The target is a DUF6292 domain-containing protein from Actinoplanes, possibly a single domain of it: MTPWEYLRAVAEALEAAGVAVADWRADDDEGWIPFDRARPSAVTWDYDQAGLGWSAQTGWYLLLITSPGRRVSRPLPATATAEPSVVVAAVLDCR

The starting binder is a nanobody of 121 residues: QVQLQESGGGLVQAGGSLRLSCAASGTNFYIFFMGWYRQAPGKEREFVAAISRDGRTNYADSVKGRFTISRDNAKNTVYLQMNSLKPEDTAVYYCAVEALTIPGLKVRDYWGQGTQVTVSS

Predicted complex (target, then binder):
Amino acid sequence: MTPWEYLRAVAEALEAAGVAVADWRADDDEGWIPFDRARPSAVTWDYDQAGLGWSAQTGWYLLLITSPGRRVSRPLPATATAEPSVVVAAVLDCR
Amino acid sequence: QVQLQESGGGLVQAGGSLRLSCAASGTNFYIFFMGWYRQAPGKEREFVAAISRDGRTNYADSVKGRFTISRDNAKNTVYLQMNSLKPEDTAVYYCAVEALTIPGLKVRDYWGQGTQVTVSS
């Protein structure tokens, strides 16, 4: 499974679980899944923008941004090869 | 990398209007925030207006009610409609963008080269 296919699978699993996503993209080693703040979602944060970063080397993390200059990164308990359902559970458990 | 190109500056009479545009280009980037700053000769650069990806706007007090910021997400472009211009609005206007790029997954601030706005009495 390519990184592109893996991120798509995670984005689809997030949508199926009620987490609104806006997009997904990847290169060989890294990926990004922005949440869609224009739609109702099972998770929200007190930040202007939020999304999931993925690294083939370090796994999944939550990125939270309020512009300008407020940027928070929180590791998720999901490895770089975690099943999409594991990533979804980690997201649903985050505040 | 993200590159920014401003346009729409020029000379205008006091009370007139101008519309600035800034287009972002590059590969594998995602923009969180676009905005405008300005710098008059001998002064520090100051904030003018900004718009987040979800459309929330913020304005400097000196331009509220006169300037309107908007964006076209499909074109990665931000616009600044400047109405009721005053001589004190004379400055170089800089586009600024906060974006994430792949690879690196780093959020950085990017700046354009600036466009001159001159308001004559």
């Amino acid at each position: 499974m390519t990184p592109w296919e893996y991120l798509r699978a995670v984005a689809e699993a997030l949508e199926a679980a009620g987490v609104a996503v806006a997009d997904w993209r990847a290169d060989d080693d890294e990926g990004w899944i922005p949440f869609d703040r224009a739609r109702p979602s099972a998770v929200t944060w007190d930040y202007d923008q939020a999304g999931l970063g993925w690294s083939a080397q370090t796994g999944w993390y939550l990125l939270l941004i309020t512009s300008p200059g407020r940027r928070v990164s929180r590791p998720l308990p999901a490895t770089a090869t975690a099943e999409p359902s594991v990533v979804v559970a980690a997201v649903l458990d985050c505040r | 990398q993200v590159q920014l190109q401003e346009s729409g500056g020029g000379l205008v009479q006091a009370g007139g209007s101008l519309r600035l545009s800034c287009a972002a280009s590059g590969t594998n980037f995602y923009i969180f925030f676009m905005g405008w700053y300005r710098q008059a000769p001998g002064k520090e650069r100051e904030f003018v207006a900004a718009i987040s990806r979800d459309g929330r706007t913020n304005y400097a007090d000196s331009v509220k009610g006169r300037f309107t910021i908007s964006r076209d997400n499909a074109k990665n472009t931000v616009y600044l409609q400047m109405n009721s211009l005053k001589p004190e609005d004379t400055a170089v206007y800089y586009c600024a963008v906060e974006a994430l790029t792949i690879p690196g997954l780093k959020v950085r601030d990017y700046w354009g080269q600036g466009t001159q706005v001159t308001v004559s009495s």

Residues are numbered sequentially along each chain, not by an antibody scheme. The site lies mostly on strands of the target, which present nonpolar W32, P34, Y61 and I65 among polar E30, D48, Q49, S67 and R71. Loops add R25, D27 and R37. The binder's CDR1 covers target W32 and I65, its CDR2 faces target R37 and D48, and its CDR3 stretches from target R25 to R71.

All structures and outcomes here are computed predictions of interface quality, untested by experiment. Each mutant is made from, and compared with, the best design so far, called the template.

## Mutant 1: F29Y+I102L

Edited by F29Y+I102L, the binder is predicted to hold the target less strongly. In the template, F29 of CDR1 forms a backbone hydrogen bond to target R25, while I102 of CDR3 rests against target R25, D27, E30 and G31. The mutant cannot be placed reliably, so its contacts are unknown. Either the added hydroxyl or the shifted side-chain branch may spoil the fit. The starting design remains the template.

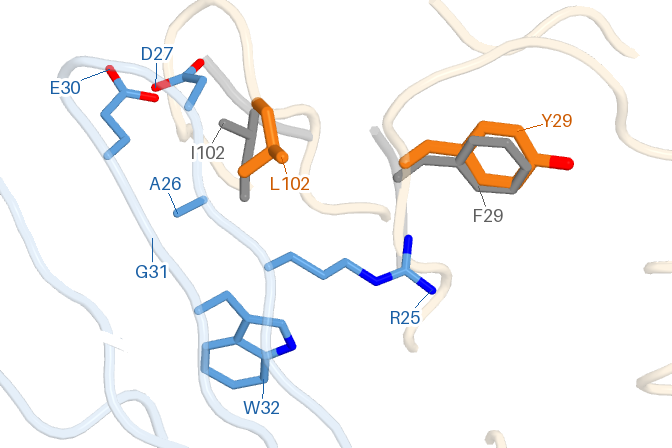
F29Y+I102L near target R25, D27, E30 and G31, with old side chains in gray, new ones in orange and target residues in blue. The close-ups each come from a single predicted structure, whose polar contacts are dashed; only those that persist from model to model count as bonds in the text.

## Mutant 2: E98N

Carrying E98N, the nanobody is expected to be a weaker binder than the template. E98, in CDR3, lies against target R71, forms a salt bridge with it and hydrogen-bonds to target S67. Asparagine is shorter and neutral, so it could not keep the charge pairing. That is a plausible cause, although the mutant's own geometry is uncertain.

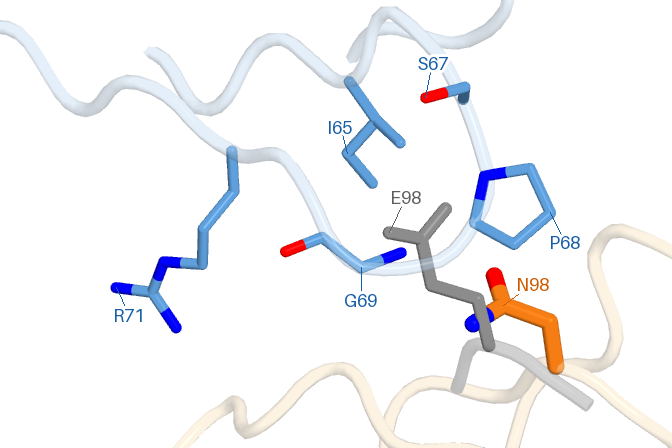
E98N beside target S67, P68, G69 and R71.

## Mutant 3: Y30T+D109Q

The Y30T+D109Q mutant's computed affinity is lower than the template's. Binder Y30 lays its ring against target W32 and P34, and binder D109, late in CDR3, pairs with target R71. No dependable arrangement emerges for the mutant. Threonine offers much less surface than tyrosine and glutamine has no charge, so either edit could account for the loss.

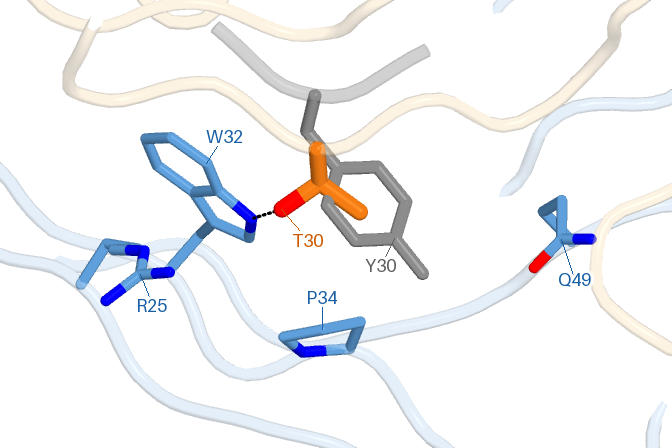
Y30T with target R25, W32, P34 and Q49.

## Mutant 4: E98T

For E98T, the affinity prediction is a decline from the template. Threonine has a hydroxyl, but lacks the length and charge with which glutamate reaches target S67 and R71. The new contacts are unresolved. Since both neutral replacements fare worse, the position appears to need a carboxylate, a longer reach, or both.

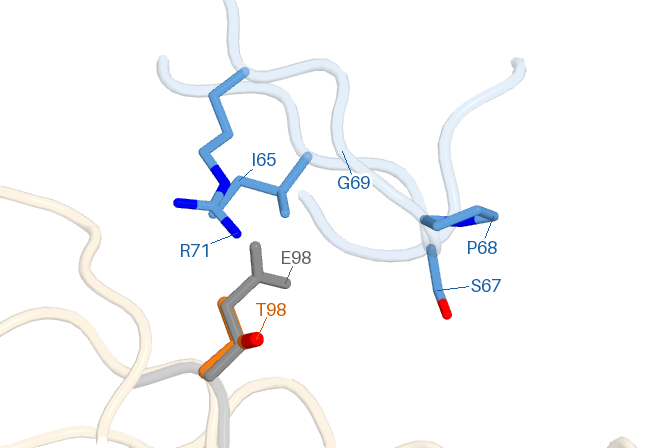
E98T beside target S67, P68, G69 and R71.

## Mutant 5: F33S+V107E

F33S+V107E reads as a loss in predicted affinity. Binder F33, in CDR1, leans on target S67. Binder V107, in CDR3, touches target I65 and R71 and hydrogen-bonds to the latter through its backbone. Glutamate might seem a natural partner for that arginine, but it would also bring charge next to an isoleucine, while serine gives up an aromatic face. With no trustworthy model of the complex, lost nonpolar contact is only an inference.

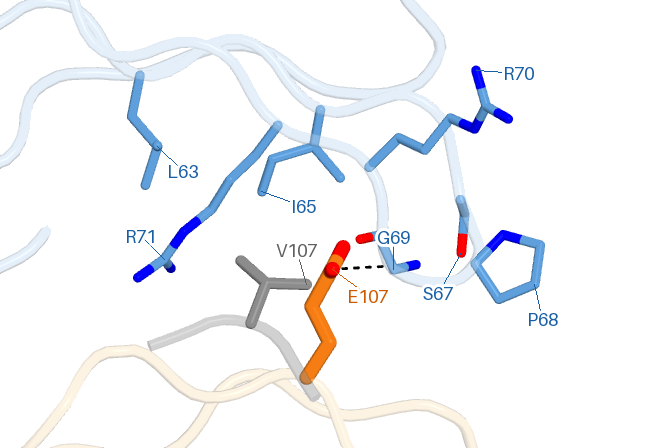
V107E among target L63, I65, S67 and R71.

## Mutant 6: F29K+F33Y

F29K+F33Y gives a worse binder, by prediction. The bond from binder F29 to target R25 uses the backbone and could in principle survive, but lysine would bring positive charge near that arginine. Tyrosine adds a hydroxyl to the ring that meets target S67. How the mutant sits is unclear, and the two effects cannot be separated.

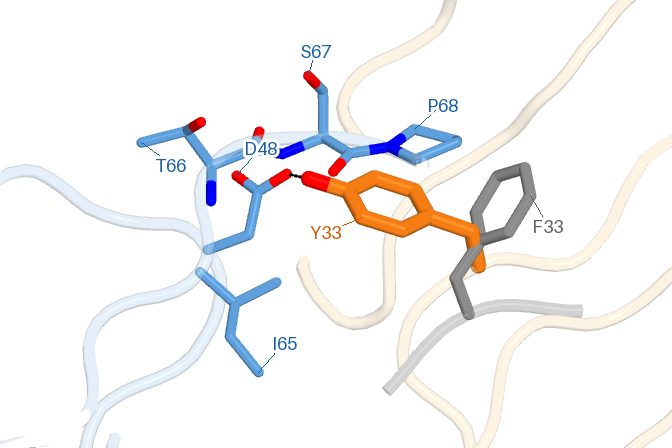
F33Y near target D48, I65, S67 and P68.

## Mutant 7: G104A+L105K

With G104A+L105K, the nanobody is expected to bind less strongly. In CDR3, the backbone of G104 hydrogen-bonds to target E30, and L105 lies against target E30 and Y61. The mutant finds no well-defined placement, despite offering lysine near a glutamate. Alanine may restrict a backbone shape that glycine allows, or lysine may be a poor substitute for leucine's nonpolar surface.

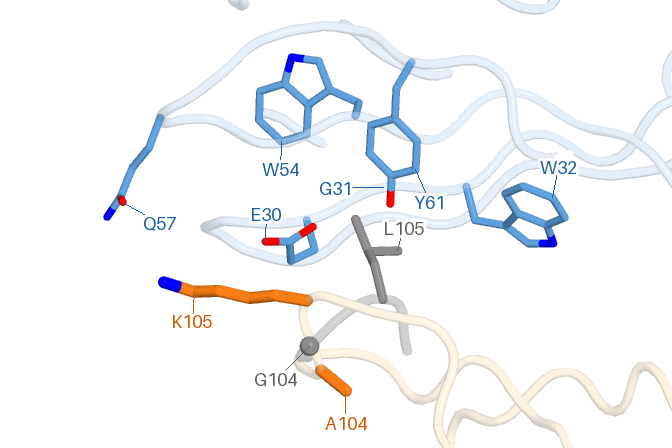
G104A+L105K with target E30, G31, W32 and Y61.

## Mutant 8: Y30F+L105F

Bearing Y30F+L105F, the design is modelled as a weaker binder than the template. The first edit removes the hydroxyl from the ring that meets target W32 and P34. The second puts a larger, stiffer group where leucine meets target E30 and Y61. Both keep nonpolar character, yet the complex is too uncertain to show which is responsible.

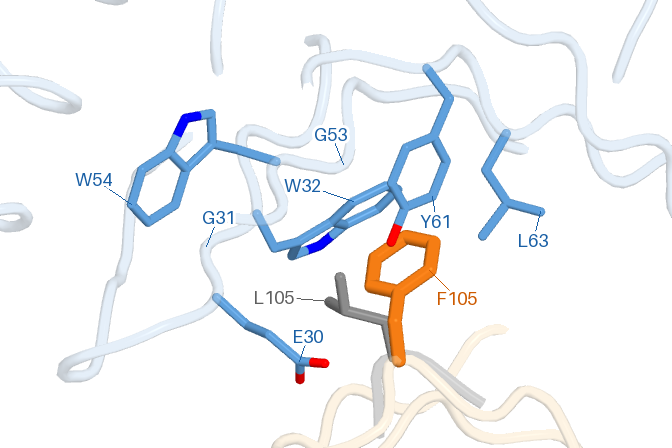
L105F among target E30, W32, G53, Y61 and L63.

## Mutant 9: R108E+D109T

The predicted affinity of R108E+D109T falls below the template's. Near the end of CDR3, R108 only grazes target R71, whereas D109 forms a salt bridge with it. The edits effectively move the negative charge back one position. The new glutamate may be unable to take over the pairing, though there is no reliable structure to confirm this.

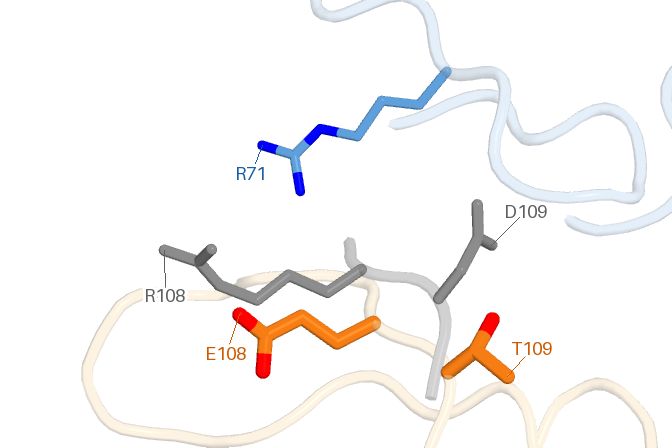
R108E+D109T beside target R71.

## Mutant 10: D54T

For D54T, the computed affinity shows a large improvement over the template. D54, in CDR2, makes only glancing contact with target R37, D48 and Q49. Threonine settles against R37 and hydrogen-bonds to D48.

The likely reason is that a carboxylate near the target's acidic D48 gives way to a neutral hydroxyl able to donate a hydrogen bond, with a methyl group adding some packing surface. The gain comes even though the salt bridge from binder D109 to target R71 disappears. This mutant becomes the template.

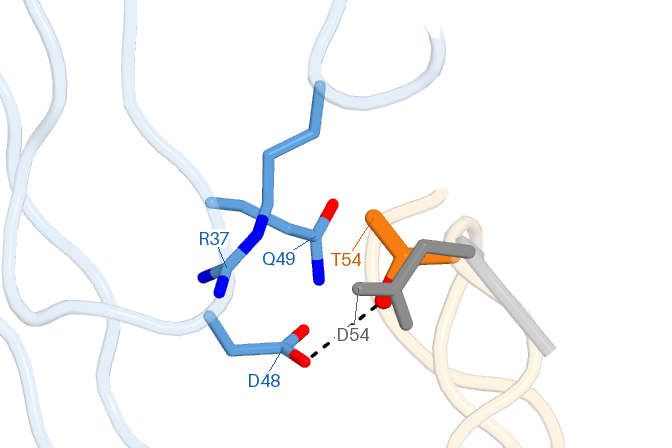
D54T with target R37, D48 and Q49.

## Mutant 11: R53N+R108E

The forecast for R53N+R108E is a large loss in affinity. Binder R53, in CDR2, merely brushes target Q49, and binder R108 now has no persistent contact. The mutant has no clear binding geometry. The edits make the binder considerably more negative, which could matter against a target rich in acidic residues, but the contacts themselves do not explain the drop.

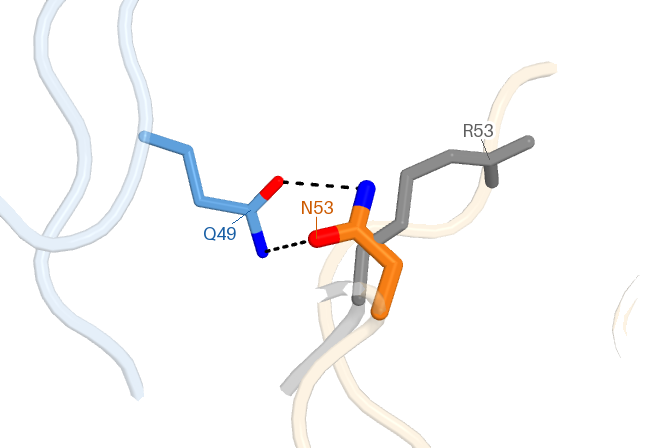
R53N, from the double mutant, beside target Q49.

## Mutant 12: R53N

R53N alone makes a far worse binder in the prediction. Asparagine actually forms a hydrogen bond to target Q49, which arginine hardly reaches, so the local contacts again fail to explain the result. Arginine may contribute through longer-range electrostatics or by supporting the binder's loops. This edit would suffice to explain the previous mutant's decline without any help from R108E.

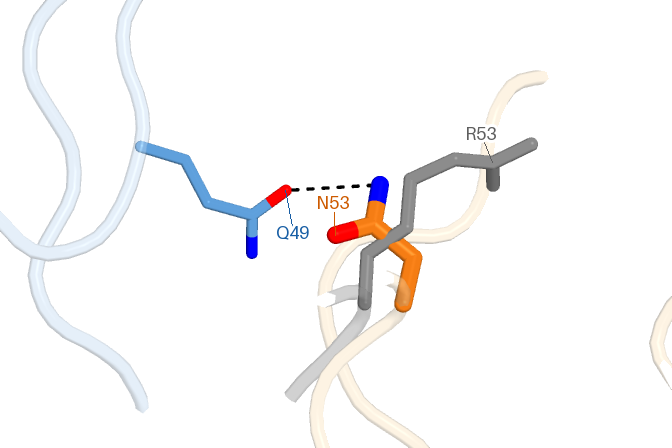
R53N as a single edit, beside target Q49.

## Mutant 13: L105F

If the template is edited by L105F, it is predicted to bind much less strongly. Leucine here rests only on target E30. Phenylalanine spreads over target E30, G31, W32, G53 and Y61 and adds a backbone hydrogen bond to E30. Wider contact evidently need not mean a better fit. The rigid ring may disturb how CDR3 is seated, although the contacts do not show this.

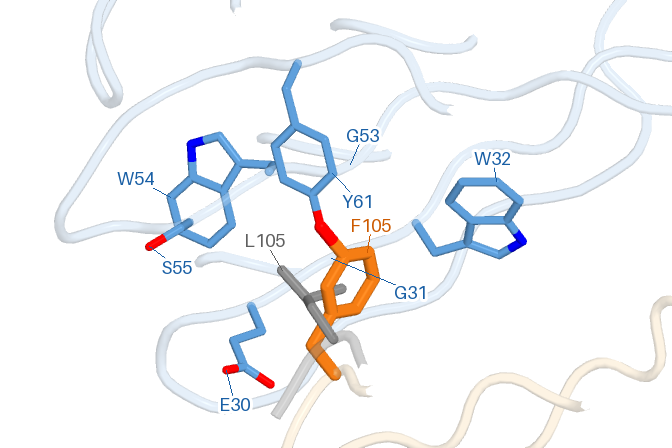
L105F among target E30, G31, W32, G53 and Y61.

## Mutant 14: F32R+T54V

Carrying F32R+T54V, the nanobody is expected to be far weaker than the template. Binder F32, in CDR1, nestles among target W32, Q49 and I65, with a backbone hydrogen bond to Q49. Arginine would put a charge in this largely nonpolar spot. Valine keeps threonine's shape but lacks the hydroxyl for bonding to target D48. Either could be costly, and the mutant's placement is too doubtful to decide between them.

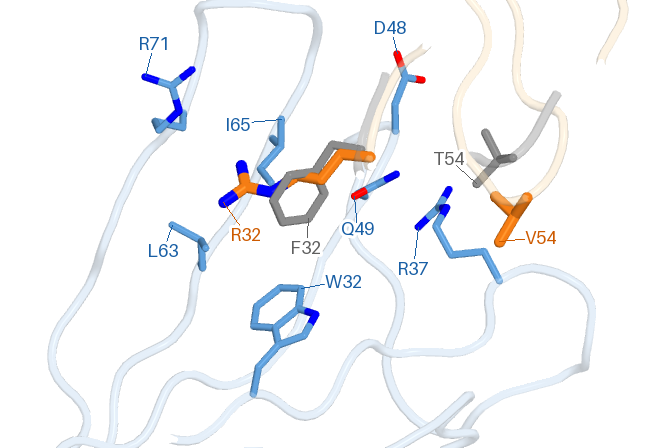
F32R+T54V with target W32, R37, D48, Q49 and I65.

## Mutant 15: F33N+G104N

The modelled affinity of F33N+G104N is much lower than the template's. Binder F33 now covers target I65, S67 and P68, a surface that a small amide would probably match poorly. Binder G104 still makes its backbone bond to target E30, and a side chain there might crowd the loop. The new contacts cannot be established, and neither edit is tested alone.

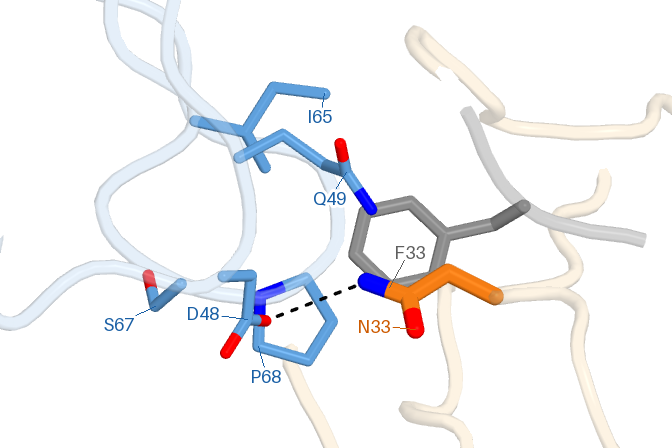
F33N near target Q49, I65, S67 and P68.

## Mutant 16: S52Y+T54D

For S52Y+T54D, the affinity prediction is a steep decline from the template. In CDR2, S52 and T54 both hydrogen-bond to target D48. Tyrosine carries its hydroxyl much farther out than serine, and aspartate restores a negative charge near D48. No convincing complex results. Reversing D54T is presumably costly by itself, so the share due to S52Y is unknown.

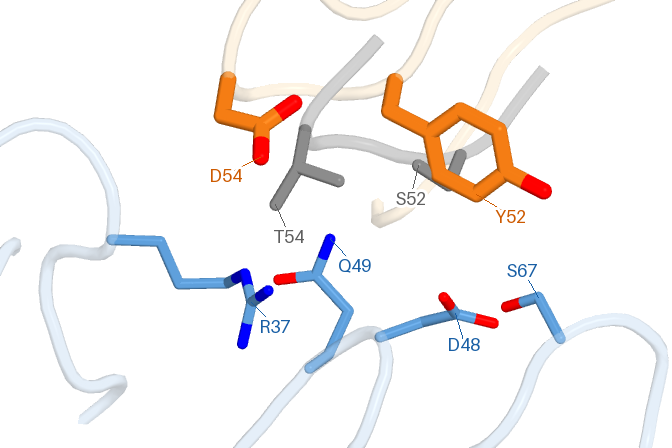
S52Y+T54D with target R37, D48, Q49 and S67.

## Mutant 17: L105M+R108E

L105M+R108E reads as a gain in predicted affinity. Methionine keeps leucine's contact with target E30 and extends to target G31. Its flexible, unbranched chain may follow this strand more easily than leucine or phenylalanine can. Binder position 108 makes no lasting contact before or after, though its charge reversal could act at a distance, so the credit cannot be assigned. Both edits join D54T in the template.

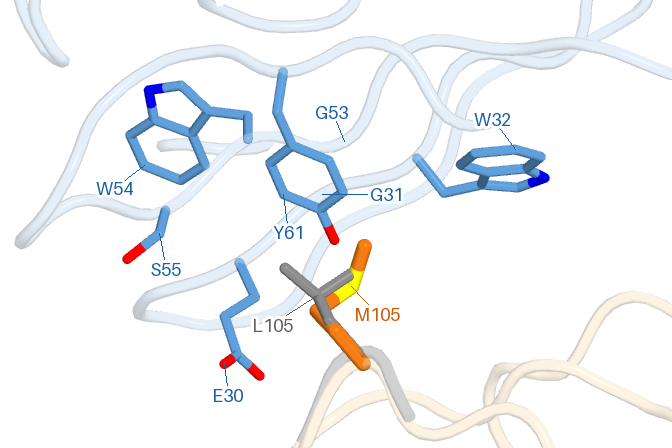
L105M among target E30, G31, W32 and Y61.

## Mutant 18: T101I+P103A

T101I+P103A yields a better binder, as computed. In CDR3, P103 only skims target D27 and E30, whereas alanine forms a backbone hydrogen bond to D27. Replacing proline frees a backbone NH and relaxes the chain, which may permit this bond. Binder position 101 has no stable contact as either residue, but could influence the loop's shape.

Nearby contacts shift too. Binder I102 trades target D27 and G31 for A26 and W32, and binder V107 loses its backbone bond to target R71. The two edits pass into the template together.

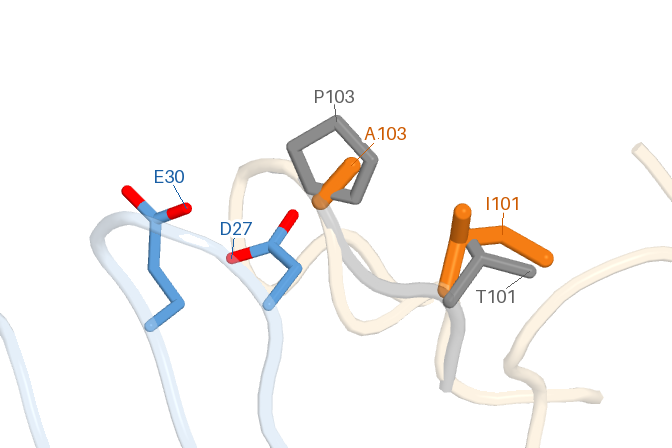
T101I+P103A beside target D27 and E30.

## Mutant 19: N28Y+F29Y

Edited by N28Y+F29Y, the nanobody is predicted to bind far less strongly. In CDR1, N28 hydrogen-bonds to the backbone of target A26, while tyrosine there finds no steady partner. At binder position 29, the backbone bond to target R25 gives way to packing against R25 and a hydrogen bond to the backbone of target D27.

The effects spread. Binder F33 gains contact with target D48, Q49 and T66, but binder F32 and T54 lose their hydrogen bonds to target Q49 and D48, respectively, and binder I102 leaves target R25. This suggests that the edits shift the binder's seating. Neither is kept.

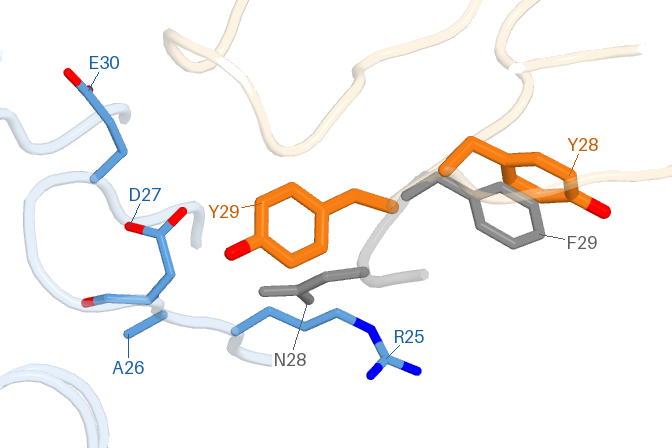
N28Y+F29Y with target R25, A26, D27 and E30.

## The final design

The best design carries D54T+T101I+P103A+L105M+R108E and is predicted to bind far better than the start, with a confidently modelled interface.

Its sequence is: QVQLQESGGGLVQAGGSLRLSCAASGTNFYIFFMGWYRQAPGKEREFVAAISRTGRTNYADSVKGRFTISRDNAKNTVYLQMNSLKPEDTAVYYCAVEALIIAGMKVEDYWGQGTQVTVSS

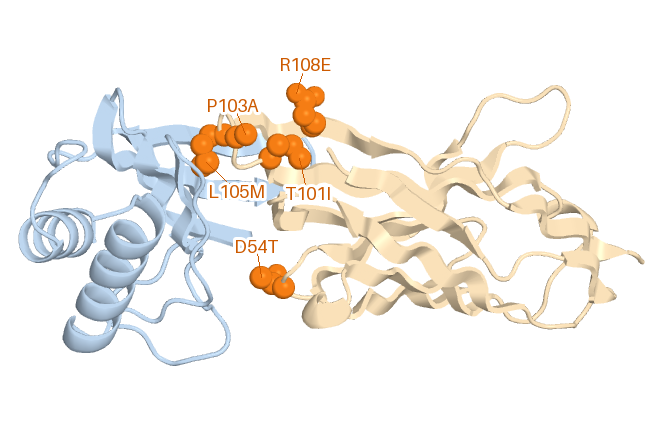
The whole final complex, with the target in pale blue, the binder in pale orange and the side chains that differ from the start as orange spheres.

## What the target wants

The predictions favor nonpolar cover over target W32 and its surroundings. Binder Y30, F32, L100, I102 and M105 gather around that tryptophan, while binder F33 covers target I65, S67 and P68. Every mutant altering the CDR1 aromatics fares worse, though always with a second edit present.

At the edges, they favor matched polar groups. Target D48 is best served by the small hydroxyl side chains of binder S52 and T54, together with a salt bridge from binder R56. Target R71 calls for glutamate at binder position 98, with V107 alongside. The target stretch from R25 to E30 is held by hydrogen bonds from binder N28 and the backbones of binder F29, A103 and G104. Flexible methionine appears to suit position 105, although its gain is shared with R108E.

Single edits argue against aspartate at binder position 54, short neutral residues at 98, phenylalanine at 105 and asparagine in place of R53. Paired edits also counsel caution in replacing G104 or putting tyrosines at positions 28 and 29. Added contact alone is a poor guide on this target, since both R53N and L105F gain interactions while losing much predicted affinity.